Student: The target is a MarR family winged helix-turn-helix transcriptional regulator from Holdemania.

Target sequence: MFKIKKALVSTNTKIYRTPFSPNEMNLLIFLSNNPHMDTAKVLTVTLGVSKSLVCRSVDSLMQKGYLRGEVDPRDHRITHLILTEKAAPIIQTLQENWTRFAQRVTQAISQEDLETYKRVNQQLIQNIQRLADADFDREETIEK

Starting minibinder: DFLELLIEASFFASPEAQESLRKVLEFAEKIKKKGTKESKEIYLFIMEVVFLTYILDILDRKNQ

Here is the predicted structure of the unmutated complex.
Amino acid sequence: MFKIKKALVSTNTKIYRTPFSPNEMNLLIFLSNNPHMDTAKVLTVTLGVSKSLVCRSVDSLMQKGYLRGEVDPRDHRITHLILTEKAAPIIQTLQENWTRFAQRVTQAISQEDLETYKRVNQQLIQNIQRLADADFDREETIEK
Amino acid sequence: DFLELLIEASFFASPEAQESLRKVLEFAEKIKKKGTKESKEIYLFIMEVVFLTYILDILDRKNQ
Repeated sequence: MFKIKKALVSTNTKIYRTPFSPNEMNLLIFLSNNPHMDTAKVLTVTLGVSKSLVCRSVDSLMQKGYLRGEVDPRDHRITHLILTEKAAPIIQTLQENWTRFAQRVTQAISQEDLETYKRVNQQLIQNIQRLADADFDREETIEK
Repeated sequence: DFLELLIEASFFASPEAQESLRKVLEFAEKIKKKGTKESKEIYLFIMEVVFLTYILDILDRKNQ
């Protein structure tokens, strides 16, 4: 795990040549995929981070020109956050950076070995899911 | 740290991959709450499997 983290930091330094914090990047990608979930409240709940961090990240992205706000006509305390056109190439770059990172994590693994590992990993997920389902059923029965 | 990286990876993975792992992640959190050394090791194992699932999904979307 230490070697993976060290390699990740080195790679991310080159990939993260953008001026964005991890939370700013998450906001950009999330809003790109979910344009109707566009308030600070929803972002706080969905991203699982503090409201103050969401607000600071929103303010930073607005200052940089990647977000703008529109006041909700039915509740003036609510501001809808909208990606500007300036955000599109940055979002594409962030996606490409993560694709490049995934390619480096799997570097020097043959296509045959990668496909085998993918099948093994999918079986592990299925096994864990079955354990999770059994645990939920057991807890529901006990609570009754 | 690793959990922050995993959360970031989840947003770049497909919505299908994110939804398929929701119960797995909830189960992992229940295991973490037990607080024993064994439960923490199991939690970390599950989280590593989840992370690699996201990485493979990101890679597959590129290859399509």

Tutor: All structures and outcomes here are computed predictions, not measurements.

Student: The first mutant has binder replacements Phe12Gly, Phe27Leu and Lys30Ser. Phe12 rests against target Ile29, Leu94, Gln95 and Trp98, Phe27 lies around target Ile128, and Lys30 pairs with target Asp135. What happens?

Tutor: It ranks lower than the start. The pose shifts, Gly12 only grazes target Asn33, Leu27 meets target Ala132 and Phe136, and the salt bridge disappears. The smaller side chains probably sacrifice too much contact.

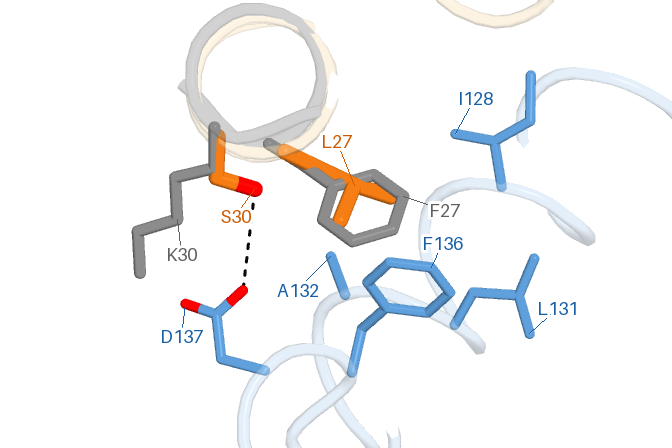
Phe27Leu and Lys30Ser near target Ile128, Ala132 and Phe136, with the old binder overlaid on the new pose (old side chains gray, new orange, target residues blue). Each close-up shows one of several predicted models, with close polar atoms joined by dashes; the text follows the consensus of the predictions, so the two can differ.

Student: What about Phe12Tyr with Leu56Phe? Leu56, on the binder's third helix, touches target Tyr117 and Lys118.

Tutor: This ranks far higher and becomes the current lead. Both positions keep their partners in a shifted pose, and Tyr12 adds a backbone hydrogen bond with target Gln95. Tyrosine may suit that partly polar site, and Phe56 may cover Tyr117 better, but their effects aren't separated.

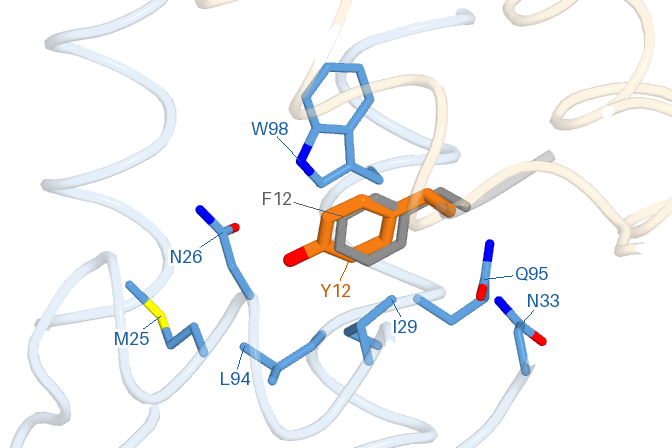
Phe12Tyr among target Ile29, Leu94, Gln95 and Trp98.

Student: Binder Ala9 sits against target Trp98, and Thr53 hydrogen-bonds to target Asn121. How does Ala9Trp with Thr53Ser fare?

Tutor: Far lower than the current lead. Ser53 keeps the bond. Trp9 contacts target Trp98 and Phe101 while binder Leu5 loses both, suggesting that the bulky ring displaces its neighbor.

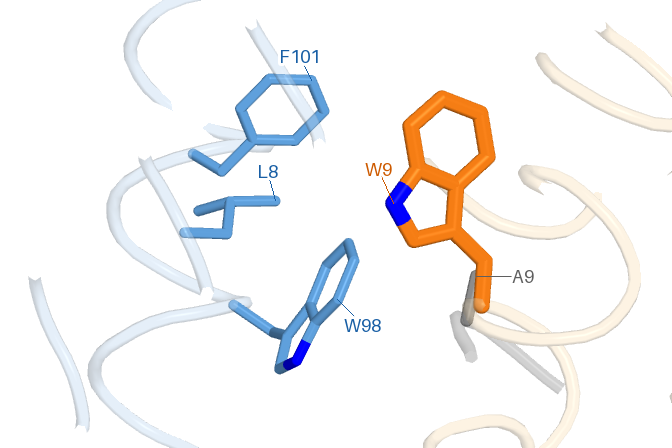
Ala9Trp beside target Leu8, Trp98 and Phe101.

Student: And Asp1Glu, Phe2Met and Phe27Lys? The binder's first two residues lie near target Met1, while Phe27 covers target Ile128, Leu131 and Ala132.

Tutor: The mutant ranks much lower. Glu1 makes no lasting contact, and Met2 stays on target Met1. Lys27 bonds to target Asp133 and the Leu131 backbone, probably a poor exchange for aromatic packing.

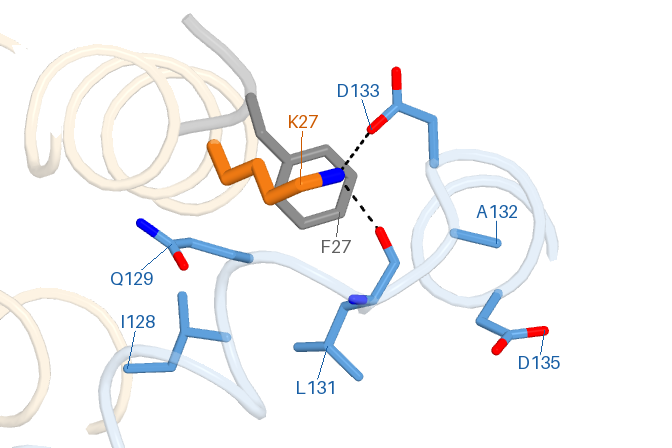
Phe27Lys near target Ile128, Leu131 and Asp133.

Student: Suppose Ala9Trp, beside target Trp98, comes with Val24Glu, where valine contacts target Ile128 and Gln129?

Tutor: That ranks far lower. No reliable pose emerges, so contacts cannot explain it. Crowding at position 9 and burying a charge at 24 are both plausible costs.

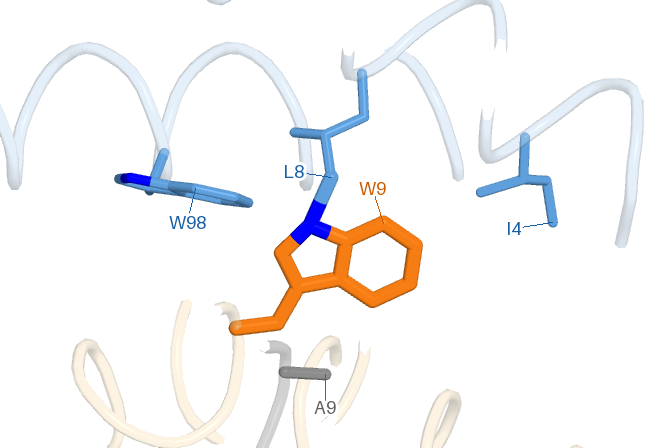
Ala9Trp with target Ile4, Leu8 and Trp98.

Student: How about Ser20Leu, Leu21Phe and Phe45Met? Leu21 touches target Ile125, while Ser20 and Phe45 just brush target Gln129 and Leu124.

Tutor: Together they rank lower. Leu20 settles against target Gln129, Phe21 keeps its partner, and Met45 has none. The binder's first helix loses contacts, including Tyr12's backbone bond, so the added bulk may disturb the fit elsewhere.

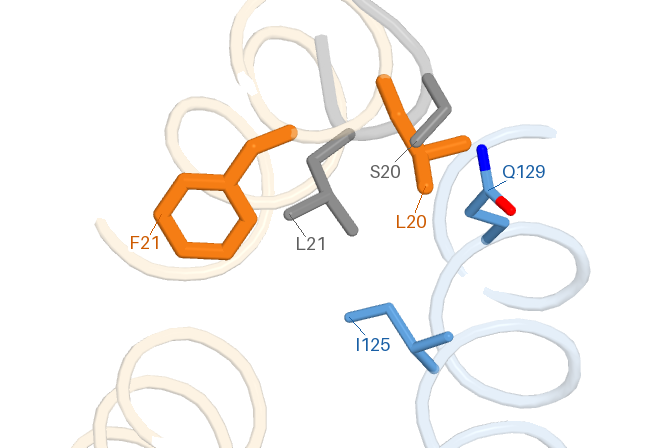
Leu21Phe and Ser20Leu beside target Ile125 and Gln129.

Student: Binder Phe11 touches target Asn26, Phe30 and Leu47, and Leu52 meets target Tyr117. What do Phe11Leu and Leu52Met do?

Tutor: They rank higher, and both join the current lead. Leu11 retains only target Asn26 and a backbone bond to target Asn33, while Met52 stays on Tyr117. The contacts don't explain the gain.

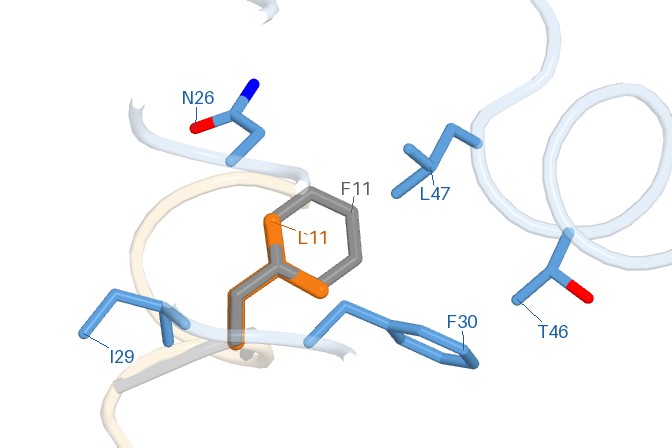
Phe11Leu near target Asn26, Phe30 and Leu47.

Student: Next come Leu11Asn, Tyr12Thr and Val49Thr. Leu11 touches target Asn26, Tyr12 spans target Ile29, Leu94, Gln95 and Trp98, and Val49 meets target Leu124 and Ile125.

Tutor: This mutant ranks lower. Asn11 hydrogen-bonds to target Asn26 and Thr49 keeps valine's partners, but Thr12 reaches only Trp98. Losing the ring is a likely cost.

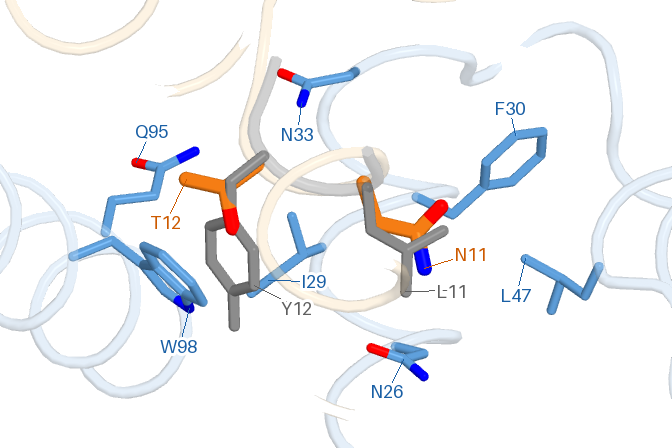
Tyr12Thr and Leu11Asn near target Asn26, Asn33 and Trp98.

Student: What of Leu6Val, Ile7Lys and Glu8Gln? Of these binder residues, only Glu8 has a steady partner, packing against and hydrogen-bonding to target Trp98.

Tutor: The trio ranks higher and is carried forward. Gln8 keeps the packing without the bond, and Lys7 hydrogen-bonds to the backbone of target Leu47. That new link may help, though no replacement is isolated.

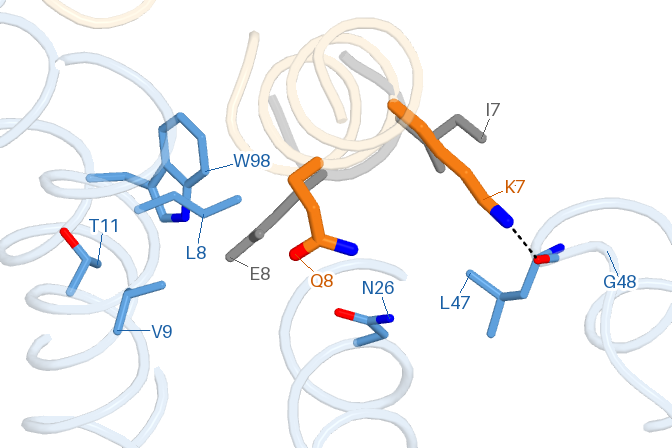
Glu8Gln and Ile7Lys near target Leu47 and Trp98.

Student: Then Leu5Ile, Tyr12Phe and Met52Phe? Leu5 meets target Leu8, Trp98 and Phe101, Tyr12 bonds with target Gln95, and Met52 touches target Tyr117.

Tutor: They rank far lower. Ile5 trades target Leu8 for Val9 and Asn12, and Phe52 adds target Val105. Phe12 gains target Tyr16 but drops the Gln95 bond, and binder Pro15 and Arg61 leave target Asn33. Those losses may outweigh the extra packing.

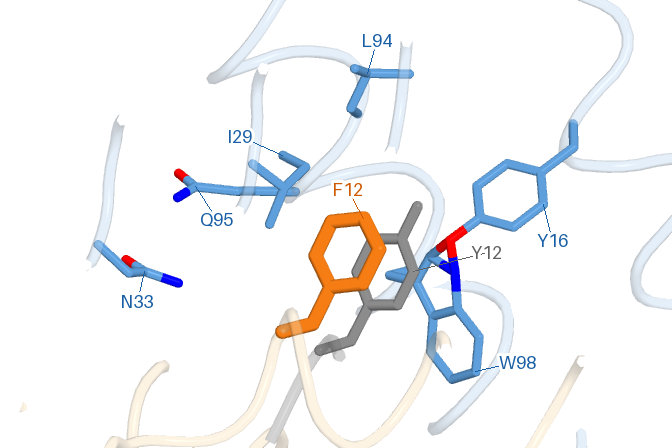
Tyr12Phe near target Tyr16, Gln95 and Trp98.

Student: And Lys30His, Met52Tyr and Thr53Phe? Lys30 forms salt bridges with target Asp135 and Glu139, Met52 touches target Tyr117, and Thr53 bonds to target Asn121.

Tutor: It ranks about level, so the current lead stays. His30 hydrogen-bonds to both acids, Tyr52 keeps its partner, and Phe53 has a backbone bond with target Asn121 and touches Ile125. These positions seem tolerant, unless opposing effects cancel.

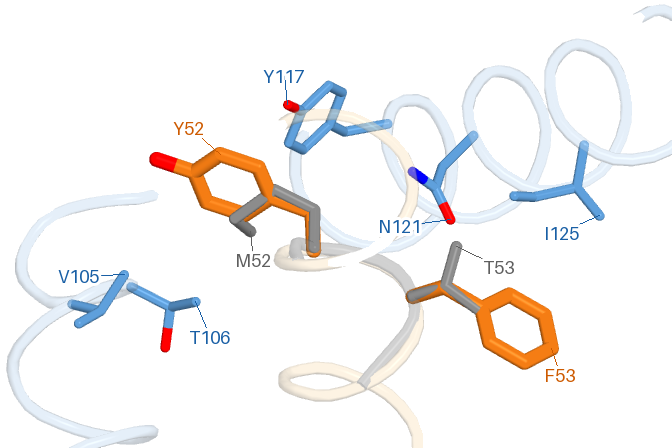
Met52Tyr and Thr53Phe beside target Tyr117, Asn121 and Ile125.

Student: How do Gln8Gly, Tyr12Phe and Val49Leu fare? Gln8 and Tyr12 both touch target Trp98, and Val49 meets target Leu124 and Ile125.

Tutor: Much lower. Leu49 adds packing against target Asn121, but Gly8 hardly reaches Trp98 and Phe12 again lacks the Gln95 bond. Glycine may also destabilize the helix.

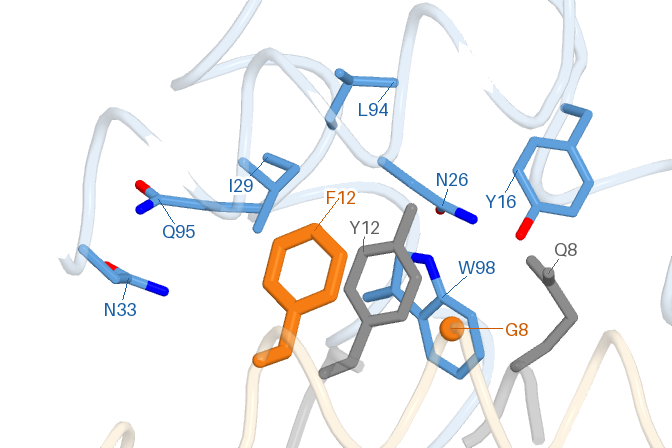
Tyr12Phe and Gln8Gly near target Asn26, Gln95 and Trp98.

Student: Consider Gln8Leu, Phe56Tyr and Ile58Asn. Gln8 touches target Trp98, Phe56 covers target Tyr117 and Lys118, and Ile58 meets target Trp98 and Ala102.

Tutor: That ranks lower. Leu8 and Tyr56 keep their partners, with Tyr56 also bonding to target Leu114's backbone. Asn58 swaps its partners for target Thr99, and the new hydrogen bond there may not repay the lost nonpolar contact.

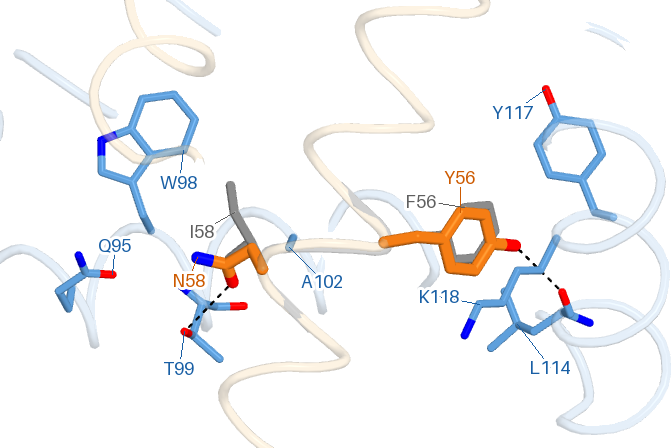
Ile58Asn and Phe56Tyr near target Trp98, Thr99 and Tyr117.

Student: What if Gln8Leu, at target Trp98, is paired with Val49Leu, at target Leu124 and Ile125?

Tutor: The ranking is about unchanged, and neither is kept. Both retain their partners, and Leu49 also leans on target Asn121. This suggests that the other replacements cause the drops in the previous two mutants.

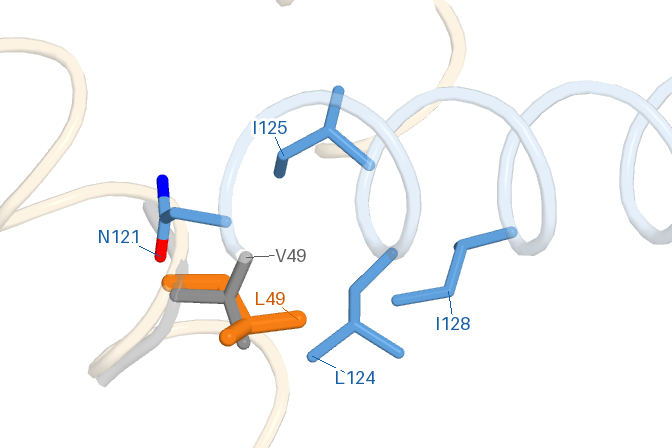
Val49Leu beside target Asn121, Leu124 and Ile125.

Student: And Tyr12Phe, at target Gln95, with Leu59Ile? Leu59 contacts target Ala102, Gln103 and Thr106.

Tutor: This pair ranks lower. Phe12 keeps its packing without the backbone bond, and Ile59 no longer reaches Thr106. Either loss could matter.

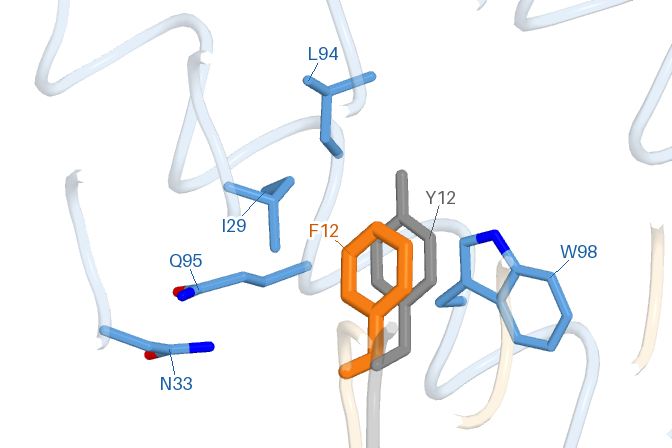
Tyr12Phe among target Ile29, Gln95 and Trp98.

Student: Binder Phe2 now has no steady partner, while Phe56 rests on target Tyr117 and Lys118. What about Phe2Trp with Phe56Leu?

Tutor: It ranks below the current lead. Trp2 finds target Lys5 and Leu56 adds target Leu114, but binder Leu5 leaves target Trp98 and Phe101, and binder Lys7 loses its bond. A disturbed first helix or the missing ring at 56 may be responsible.

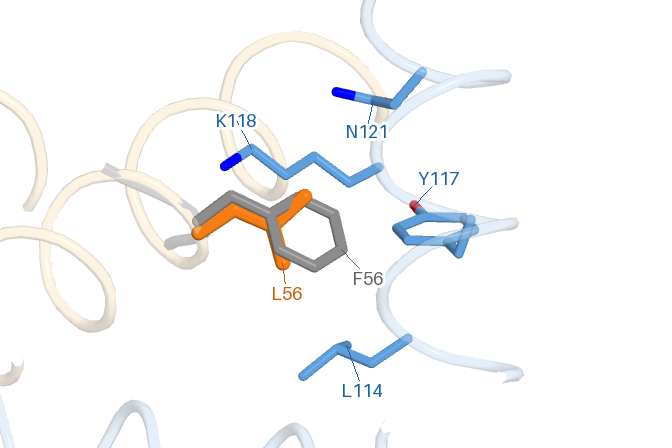
Phe56Leu near target Leu114, Tyr117 and Lys118.

Student: How about Tyr12Trp and Phe56Ile, where the old rings meet target Trp98 and Tyr117 respectively?

Tutor: They rank far lower. Trp12 reaches target Ile91 but loses the Gln95 bond, while Ile56 keeps its partners. Tryptophan may be too large here, and isoleucine may cover Tyr117 less well.

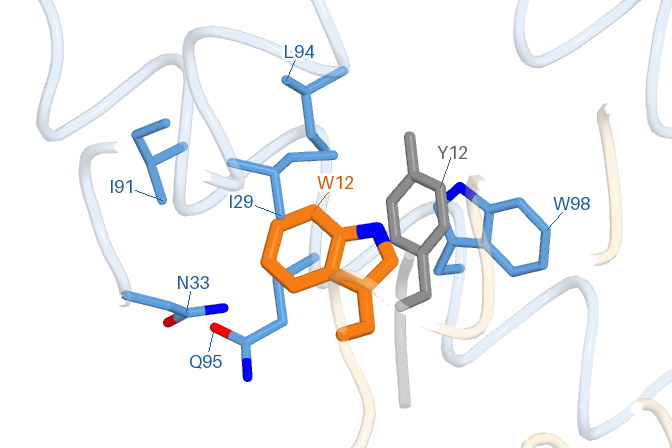
Tyr12Trp among target Ile91, Gln95 and Trp98.

Student: Which design is best overall?

Tutor: The current lead, carrying Leu6Val, Ile7Lys, Glu8Gln, Phe11Leu, Phe12Tyr, Leu52Met and Leu56Phe. It ranks far higher than the start, with a confidently predicted interface.

Final sequence: DFLELVKQASLYASPEAQESLRKVLEFAEKIKKKGTKESKEIYLFIMEVVFMTYIFDILDRKNQ

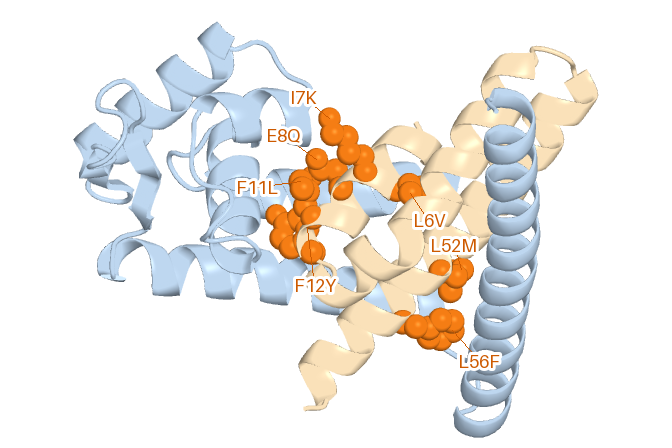
The final complex, with the target pale blue, the binder pale orange and the changed side chains as orange spheres.

Student: So what does this target want from a binder?

Tutor: The predictions favor tyrosine at binder position 12, against target Ile29, Leu94, Gln95 and Trp98, and phenylalanine at 56, against target Tyr117 and Lys118. Every mutant giving up either ranks lower, though always alongside other replacements.

They also favor nonpolar side chains at binder positions 5, 58 and 59, along the target helix bearing Trp98, and Val24 and Phe27 over target Ile128. Binder Lys7 and Lys30 supply polar links, while positions 49, 52 and 53 appear to allow some variety. The changes to avoid seem to be tryptophan at 9, glycine at 8 or 12, charge at 24 or 27, and a polar residue at 58.